Walking an antibody Fv across the surface of the toxin RelE2

The target is toxin RelE2 from Alphaproteobacteria, and the sequence used here may be one domain of it. RelE-family toxins are best known for cutting messenger RNA. The binder is an antibody Fv, a heavy and a light variable domain. No structure or outcome below was measured: a structure prediction model supplied each complex, and its interface score is the basis for each reported effect.

Target sequence: MITWSEAARDSFNGHLEYIVPRSPTGARKIVEAIMEAVDSLEETPFIGRPGRWVDTRELVVAKYPYIVAYRIAKNVVEILYVHHTRQQWPDAGDQLR

Starting design: VH: EVQLQQSGPELVKPGASVKMSCKASGYTSKYYIMNWVKQSHGKSLEWIGRIIPRRGDTFYNQKFKGKATLTVDKSSRTAHMELRSLTSADSALYFCVRLEVYLYTLFAYWGQGTTVTVSS VL: DILLTQSPAILSVSPGERVSFSCRASQSVDSILHWYQQRTNGSPRLVIKYESKRASGIPSRFSGSGSGTDFTLSINSVESEDIADYYCQQTEDETPTFGGGTKLEIK

Folding the sequences together gives this model.
């Protein structure tokens, strides 16, 4: 099972809000790439590397400058943040709740 | 469900300006883009432009630069379009169209349209 | 800008017949083409999204297909409530464009 935190939804929508008016096709490709990466975590939840936040993991999105931060608890994968590699990471406290 | 309510019909003289509004009701996400579309008497549809309410960024079809101005009043959650220097060619039905960012390319929610009639 | 050409301008069919609407793009559209229905005095309503996916609440008699430059909307058994104008739309680039529309009539 895969769930999305509020911070994950906000970060994802924030990226799209920038991309959509500038490149609708690029937005579609990025959404597809991110969702495919996220969906793969249901079958292979440990494929991501150990994350920079305590007890988290990171999955690099193929072809695009995005990293999905997530954690695993009792067969639940929680998406915590969608990071653009050219941006500064947020503080851990707000994202891990 | 989101519903878009547009301002009523406008009958105006050539050379004047008109400003119309589009207000969302119901549950709304803050991540949306408001588009505007012109439908002429021959039923053709033309995209006018879009505004990102959270940022204020505007994007215009080159054909409508200088003709249309898009703004948002954040306090009332109301989008506006002003058309200036009206001619008979501006007589049309104008739609606001809300695009939810997570639906990235879909013009999902349309207002009922505002009719503008430019007559001498 | 990508020009969308719809044909024919008018389709006249009997109830229960199959009908197809054609939309041709002036250059390739990479999977971002949508179809709208507009009834008299109504607003456009999304019918088919992303070439082939029915929008929420759209009857199964509606289907879409195509890729590249050639796209088709089909109704496999026309009902009187389907009388409307139908438009294709591309959102491939930063300037969305619409086709000129096809009017569906019942004989």
């Amino acid at each position: 099972m895969i769930t999305w935190s509020e911070a994950a939804r906000d970060s994802f929508n924030g990226h799209l809000e920038y991309i959509v008016p500038r490149s609708p096709t690029g937005a579609r490709k990025i959404v597809e790439a991110i969702m495919e990466a996220v969906d793969s975590l249901e079958e292979t939840p440990f494929i991501g590397r150990p994350g920079r936040w305590v007890d988290t993991r990171e999955l690099v999105v193929a072809k695009y400058p995005y990293i999905v931060a997530y954690r695993i608890a009792k067969n639940v994968v929680e998406i915590l943040y969608v990071h653009h590699t050219r941006q500064q990471w947020p503080d851990a406290g707000d994202q891990l709740r | 469900e989101v519903q878009l309510q547009q301002s009523g019909p406008e009958l105006v003289k050539p050379g004047a300006s008109v400003k119309m509004s589009c207000k969302a009701s119901g549950y709304t996400s803050k991540y949306y883009i408001m588009n505007w579309v012109k439908q002429s008497h021959g039923k053709s549809l033309e995209w006018i432009g879009r505004i990102i309410p959270r940022r204020g960024d505007t994007f215009y079809n080159q054909k409508f630069k200088g003709k249309a101005t898009l703004t948002v009043d954040k306090s009332s959650r109301t989008a506006h379009m002003e058309l200036r220097s009206l001619t008979s060619a501006d007589s049309a039905l104008y739609f606001c169209v809300r695009l939810e960012v997570y639906l990235y390319t879909l013009f999902a929610y349309w207002g009922q349209g505002t009719t503008v009639t430019v007559s001498s | 800008d990508i020009l969308l050409t719809q044909s024919p301008a008018i389709l006249s069919v009997s109830p229960g017949e199959r009908v197809s609407f054609s939309c041709r793009a002036s250059q390739s559209v990479d999977s971002i083409l949508h179809w709208y229905q507009q009834r008299t005095n109504g607003s456009p309503r999304l019918v088919i999204k992303y070439e082939s996916k029915r929008a929420s609440g759209i009857p199964s008699r509606f289907s879409g297909s195509g890729s590249g430059t050639d796209f088709t909307l089909s109704i496999n058994s026309v009902e009187s409530e389907d009388i409307a104008d139908y438009y294709c739309q591309q959102t491939e680039d930063e300037t969305p464009t619409f086709g000129g529309g096809t009017k569906l009539e019942i004989k």

Binder residues carry the prefix H: or L: for their chain, and are counted straight along it; residues without a prefix belong to the target. In the predicted complex, the starting design sat mainly on the target's helices. The heavy chain covered the middle of the site. H:Tyr31 touched Asp10 and Asn13, H:Ile33 touched Val20, and H:Ile52 lay against Glu17 and Pro21. Charges were paired as well, H:Arg54 with Glu17 and H:Asp57 with Arg22. From the third heavy loop, H:Val101 met Leu16 and Glu17, while H:Tyr104 met Arg28 and Val31. The light chain held the far end, around Thr25, Arg28 and Lys29.

The first design combined the swaps H:I33V and L:E92K. H:Ile33, in the first heavy loop, rested on target Val20. L:Glu92, in the third light loop, hydrogen-bonded to Thr25 through both its backbone and its side chain. The design was far less likely to bind, by the model, and the baseline stayed as it was. No trustworthy placement emerged, so there are no new contacts to read. One possible reason is that lysine brought positive charge to a stretch already rich in it, but the pair cannot be separated here.

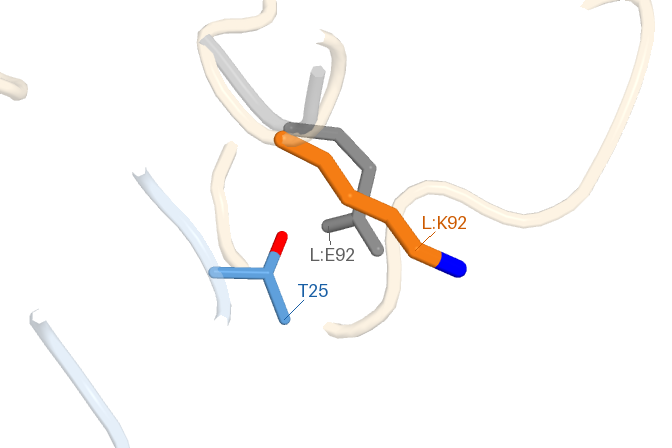
L:E92K laid onto the earlier design's pose, with the old side chain in gray, the new one in orange and target Thr25 in blue. Only one of the repeated predictions is pictured each time, with dashes for its possible hydrogen bonds; the text counts only contacts that most of the models share.

Next came H:L103D and L:Y50W. H:Leu103, in the third heavy loop, had no steady contact with the target, while L:Tyr50, in the second light loop, lay against Arg28. This design came out ahead in the prediction, and both swaps were carried forward. L:Trp50 still covered Arg28, perhaps with more aromatic surface. H:Asp103 touched nothing steadily, so the contacts do not show what it contributed.

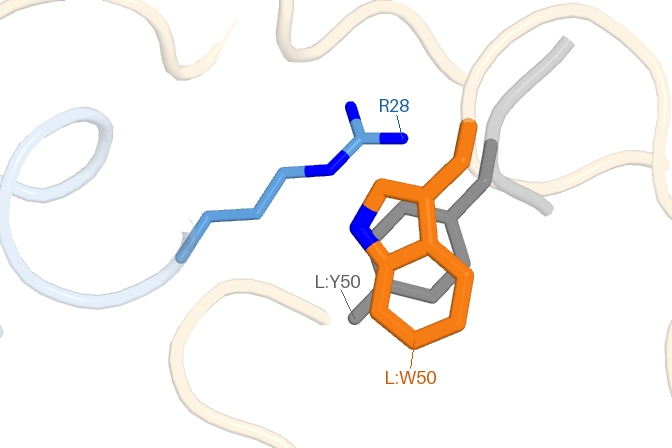
L:Y50W beside target Arg28.

The following design paired H:D57A with L:E94D. H:Asp57, in the second heavy loop, formed a salt bridge with target Arg22; L:Glu94 made only marginal contact with Pro21, Arg22 and Pro24. In the prediction it came out far behind, and neither swap was kept. The model gave no reliable pose. Alanine cannot pair with Arg22, which may be the larger loss, though the shorter acid at L:94 changed too.

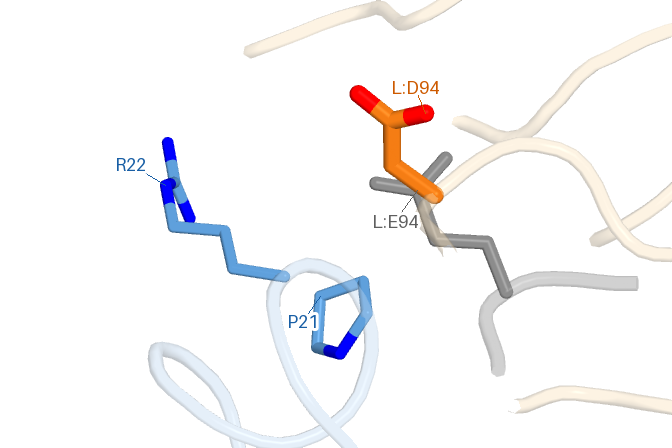
L:E94D near target Pro21 and Arg22.

H:R54N and L:E92D were then tried together. H:Arg54 both touched Glu17 and paired with its charge, and L:Glu92 held Thr25 as before. By the model, the result was less likely to bind, and the baseline was unchanged. H:Asn54 kept a hydrogen bond to Glu17 but had no charge to offer it. L:Asp92 kept the side-chain bond to Thr25 and lost the backbone one. Nearby, H:Arg55 came close to Arg22, a like charge, and H:Phe59 lost its contact there. The weaker pairing with Glu17 probably mattered, but it was not the only change.

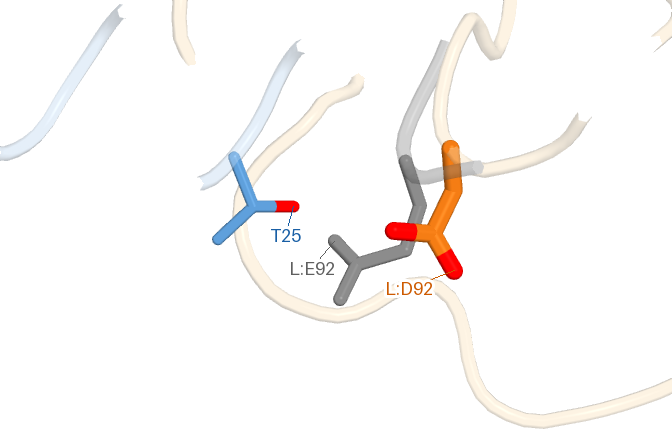
L:E92D beside target Thr25.

L:E92K returned, this time alone, in place of the glutamate bonded to Thr25. The design came out behind in the prediction, so glutamate stayed. L:Lys92 only grazed Pro24 and Thr25, with neither hydrogen bond left, and a new contact between H:Tyr104 and Ala27 did not make up for it. Losing those bonds is the likely reason, and here no second swap clouds the reading.

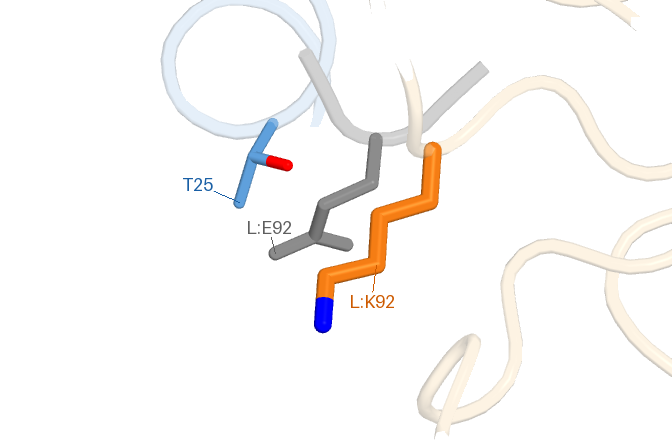
L:E92K beside target Thr25.

Two swaps in the third heavy loop followed, H:V101I and H:Y104F. H:Val101 touched Asn13, Leu16 and Glu17, and H:Tyr104 lay on Val20, Arg28 and Val31. By the model this design was more likely to bind, and both swaps joined the baseline. H:Ile101 kept the same neighbors. H:Phe104 moved to a different patch, Trp4, Arg9, Phe12, Asn13 and Met35, and its backbone bonded to Asn13. H:Tyr31 gained a side-chain bond to the backbone of Asp10, while H:Phe59 and H:Thr105 lost contacts with the target. A ring without a hydroxyl may suit this greasy patch better, though the two swaps share the credit.

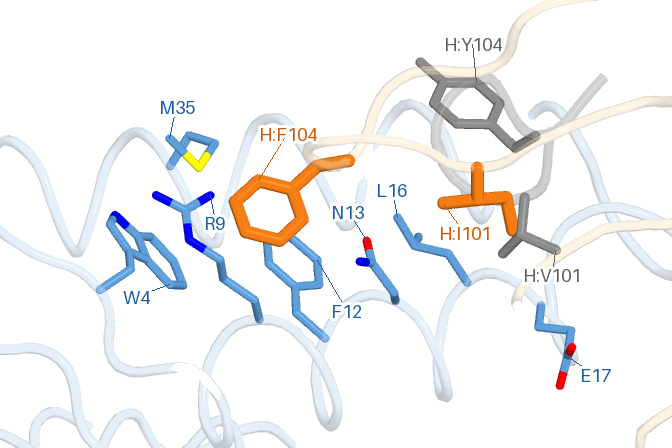
H:Y104F and H:V101I, with the old binder laid onto the new pose, near target Trp4, Arg9, Phe12, Asn13, Leu16, Glu17 and Met35.

The next pair was H:L106D and L:E94R. H:Leu106 rested on target Val20, and L:Glu94 lay against Arg22. The design came out behind in the prediction, and the baseline held. H:Asp106 had no steady contact, L:Arg94 faced the like charge of Arg22, and H:Phe104 lost touch with Asn13 and Met35. H:Arg50 did gain a side-chain bond to the backbone of Pro21. Charge placed against a greasy residue on one side and a like charge on the other fits the result, without saying which cost more.

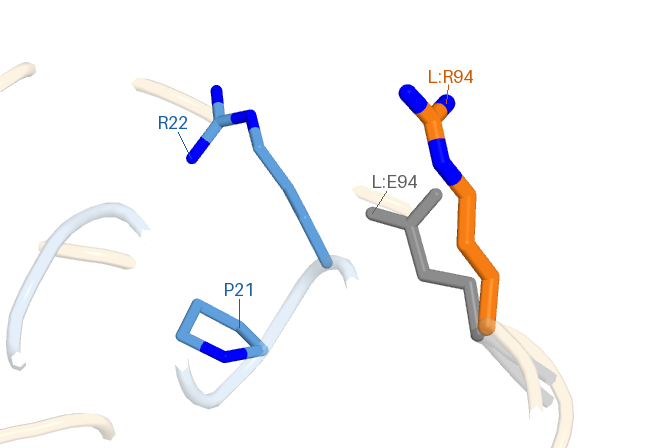
L:E94R near target Pro21 and Arg22.

H:F104W was tested by itself. H:Phe104 sat among Trp4, Arg9, Phe12, Asn13 and Met35, with its backbone bonded to Asn13. The swap made the design more likely to bind, by the model, and tryptophan was carried forward. H:Trp104 kept that backbone bond and most of the patch, exchanging its side-chain contact with Asn13 for one with Val31. The backbone of H:Asp103 now bonded to Asn13 as well. The larger aromatic surface is the plainest explanation.

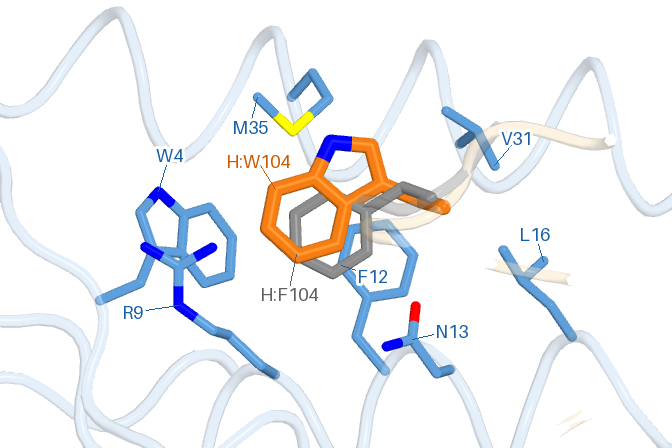
H:F104W among target Trp4, Arg9, Phe12, Asn13, Leu16, Val31 and Met35.

On the light chain, L:I32T and L:T91S were swapped together. L:Ile32 touched Pro24 and Thr25, and L:Thr91 touched Pro24. The prediction put this design level with the baseline, which was kept. L:Thr32 held on to Thr25 but not Pro24, and L:Ser91 still met Pro24. Most of the contact survived with smaller side chains, which may be why little changed.

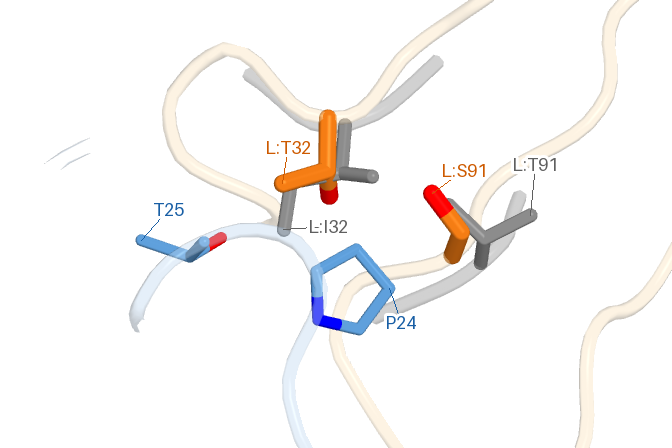
L:I32T and L:T91S near target Pro24 and Thr25.

H:D103P came next, alone. By this stage H:Asp103 formed a salt bridge with target Arg9, and its backbone bonded to Asn13. The design was far less likely to bind, by the model, and aspartate stayed. No dependable pose was found. Proline has no charge for Arg9, and its backbone nitrogen has no hydrogen to give, so either loss could be to blame.

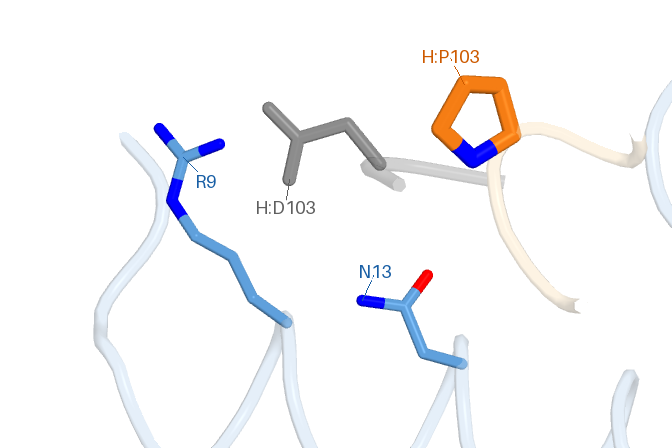
H:D103P laid onto the earlier design's pose, near target Arg9 and Asn13.

H:R55I was then combined with H:W104Y. H:Arg55 paired with Glu17, touched Tyr18 and bonded through its side chain to the backbone of Gly14; H:Trp104 filled the patch around Trp4 and Phe12. The design fell far behind in the prediction, and neither swap was kept. H:Ile55 hardly reached Glu17 and Tyr18. H:Tyr104 still met Trp4, Arg9 and Phe12, but lost Val31, Met35 and its backbone bond, and H:Asp103 lost its own backbone bond to Asn13. An uncharged isoleucine cannot pair with Glu17, though the smaller ring at H:104 may have cost something too.

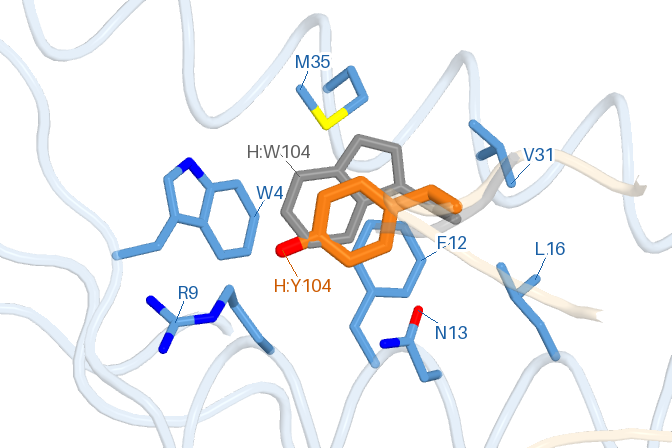
H:W104Y near target Trp4, Arg9, Phe12, Asn13, Leu16, Val31 and Met35.

H:I101Y was a single swap, replacing an isoleucine that touched Asn13, Leu16 and Glu17. By the model, this design was much less likely to bind, and isoleucine remained. H:Tyr101 kept Leu16 and reached Val20, but left Asn13 and Glu17. Around it, H:Tyr31 lost its bond to the side chain of Asp10, and H:Arg55 its bond to the backbone of Gly14. The bulkier, more polar side chain probably disturbed its surroundings.

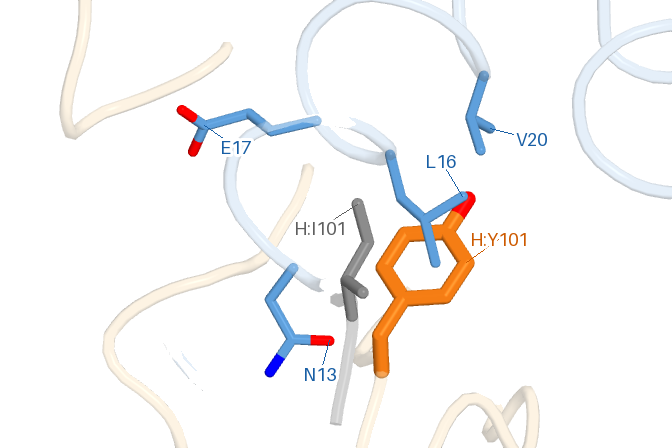
H:I101Y near target Asn13, Leu16, Glu17 and Val20.

H:L99M and H:L106I were made together. H:Leu99 had no steady contact with the target, and H:Leu106 rested on Val20. The design came out far behind in the prediction, leaving the baseline in place. H:Met99 made faint contact with Val20, while H:Ile106 made none that was steady. H:Arg50 and H:Phe59 gained contacts around Pro21 and Arg22, but H:Tyr31 lost Glu17 and H:Arg55 lost Tyr18. Such a mixed set of changes does not explain so large a drop.

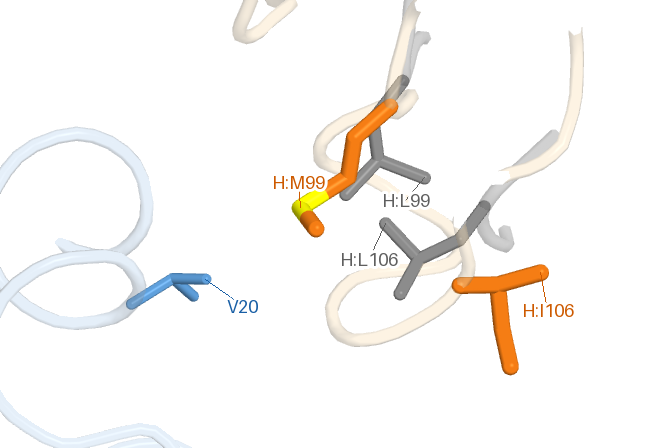
H:L106I and H:L99M, with the old binder laid onto the new pose, near target Val20.

Another double swap put arginine at two places, H:Y31R and H:I101R. H:Tyr31 bonded to both the backbone and the side chain of Asp10 and touched Asn13, Gly14 and Glu17; H:Ile101 lay against Asn13, Leu16 and Glu17. The design was far less likely to bind, by the model, and was set aside. The prediction offered no credible arrangement. Arginine at H:101 would bring charge toward greasy Leu16, one plausible difficulty, but the two swaps were not separated.

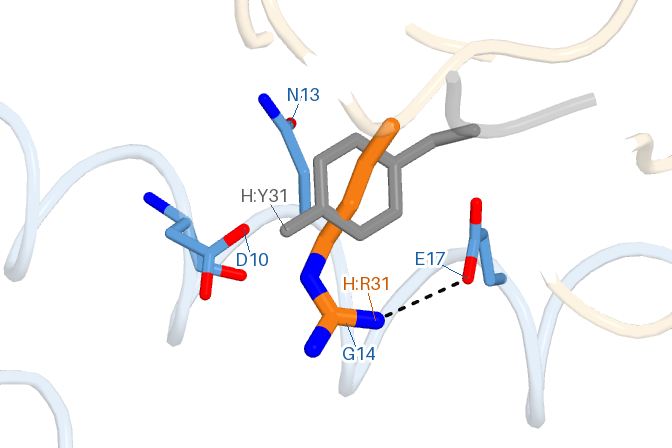
H:Y31R near target Asp10, Asn13, Gly14 and Glu17.

H:Y31F and H:Y32N revisited the first heavy loop. H:Tyr31 had the same bonds to Asp10, and H:Tyr32 had only slight contact with Glu17. The prediction placed this design far behind, and both tyrosines stayed. Again the pose could not be relied on. Phenylalanine lacks the hydroxyl needed for the side-chain bonds to Asp10, which may be the reason, although H:Asn32 could have contributed.

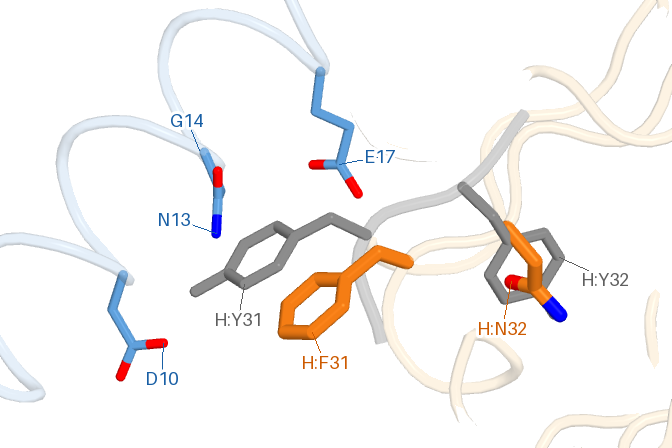
H:Y31F and H:Y32N laid onto the earlier design's pose, near target Asp10, Asn13, Gly14 and Glu17.

H:R50K was a single, conservative swap in the second heavy loop. H:Arg50 touched Pro21 and sat close to the like charge of Arg22. By the model the design was about as likely to bind as the baseline, which was kept. H:Lys50 still touched Pro21 and gained a side-chain bond to its backbone. In exchange, H:Arg55 lost its bond to Gly14 and its salt bridge with Glu17, and came close to Arg22. Gains and losses may simply have balanced.

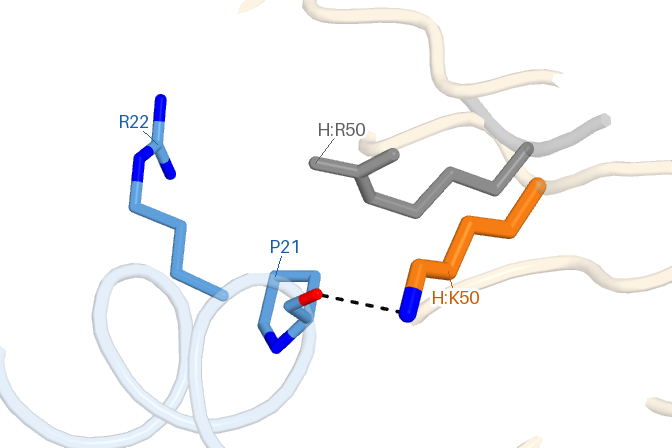
H:R50K near target Pro21 and Arg22.

H:D103L and L:W50Y put back the residues the starting design had at these positions. H:Asp103 paired with Arg9 and bonded through its backbone to Asn13; L:Trp50 touched Pro24 and Arg28. In the prediction this design came out far behind, so aspartate and tryptophan stayed. No believable pose was returned. Leucine cannot pair with the charge of Arg9, a likely part of the loss, while the share due to L:Tyr50 is unknown.

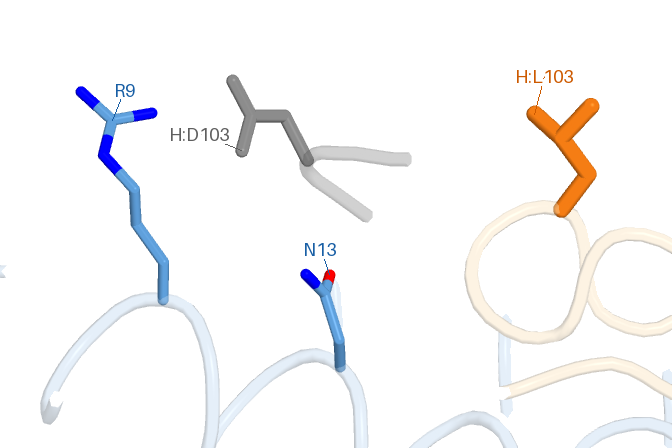
H:D103L laid onto the earlier design's pose, near target Arg9 and Asn13.

H:D103L was tried again, now with H:W104F. The aspartate held Arg9 and Asn13 as before, and H:Trp104 filled the patch around Trp4, Phe12 and Met35. The design was far less likely to bind, by the model, and the baseline stood. H:Leu103 had no steady contact. H:Phe104 lay on Val20, Arg28 and Val31, although beside H:Asp103 a phenylalanine had earlier reached Trp4 and Phe12. This suggests that the pairing with Arg9 helps keep the loop in place.

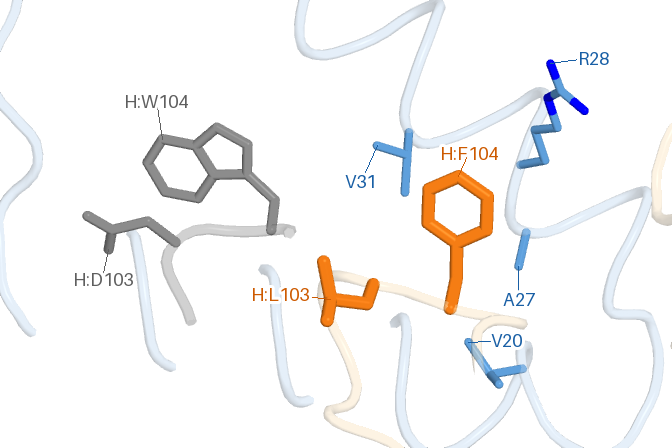
H:W104F and H:D103L, with the old binder laid onto the new pose, near target Val20, Ala27, Arg28 and Val31.

The overall best was therefore the baseline reached with H:F104W. It differs from the starting design by H:V101I, H:L103D, H:Y104W and L:Y50W, and came out far ahead of it in the prediction, with a moderately confident interface.

Final design: VH: EVQLQQSGPELVKPGASVKMSCKASGYTSKYYIMNWVKQSHGKSLEWIGRIIPRRGDTFYNQKFKGKATLTVDKSSRTAHMELRSLTSADSALYFCVRLEIYDWTLFAYWGQGTTVTVSS VL: DILLTQSPAILSVSPGERVSFSCRASQSVDSILHWYQQRTNGSPRLVIKWESKRASGIPSRFSGSGSGTDFTLSINSVESEDIADYYCQQTEDETPTFGGGTKLEIK

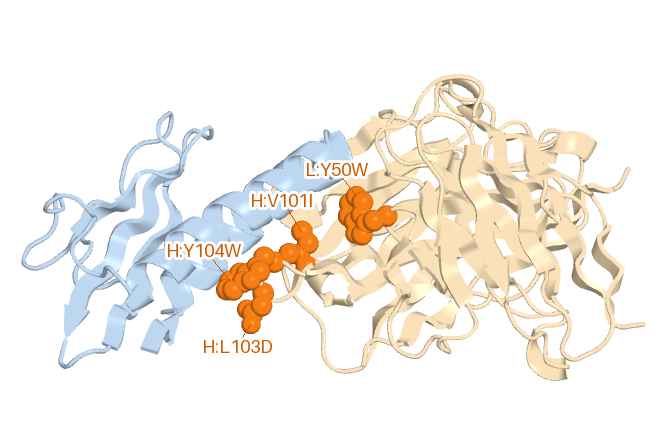
The whole final complex, with the target in pale blue, the binder in pale orange and the side chains that differ from the start as orange spheres.

What does this target want from a binder? The predictions favor a third heavy loop that is greasy and aromatic, with one acid. At H:104, a large aromatic side chain suits the patch of Trp4, Phe12 and Met35; tryptophan beat phenylalanine in a direct swap, while tyrosine fell behind only in company with another change. At H:103, aspartate is favored opposite Arg9: proline alone did badly, and leucine did badly in two different pairings. At H:101, isoleucine suits Leu16 and its neighbors, and tyrosine alone was too disruptive.

Around that center, the predictions favor matching charges and keeping hydrogen bonds. Arginines at H:54 and H:55 face Glu17, an aspartate at H:57 faces Arg22, and a tyrosine at H:31 bonds to Asp10. Replacing any of them went with a poorer prediction, but always alongside a second swap, so their separate worth remains uncertain. The same caution applies to leucine at H:106 against Val20 and to tryptophan at L:50 against Arg28. Glutamate at L:92 has firmer support, since lysine alone came out behind. H:50 accepted arginine or lysine equally, and L:32 and L:91 together tolerated smaller side chains.

What to avoid is extra positive charge near Arg22 and Thr25, charged side chains against Leu16 or Val20, and the loss of the acid facing Arg9.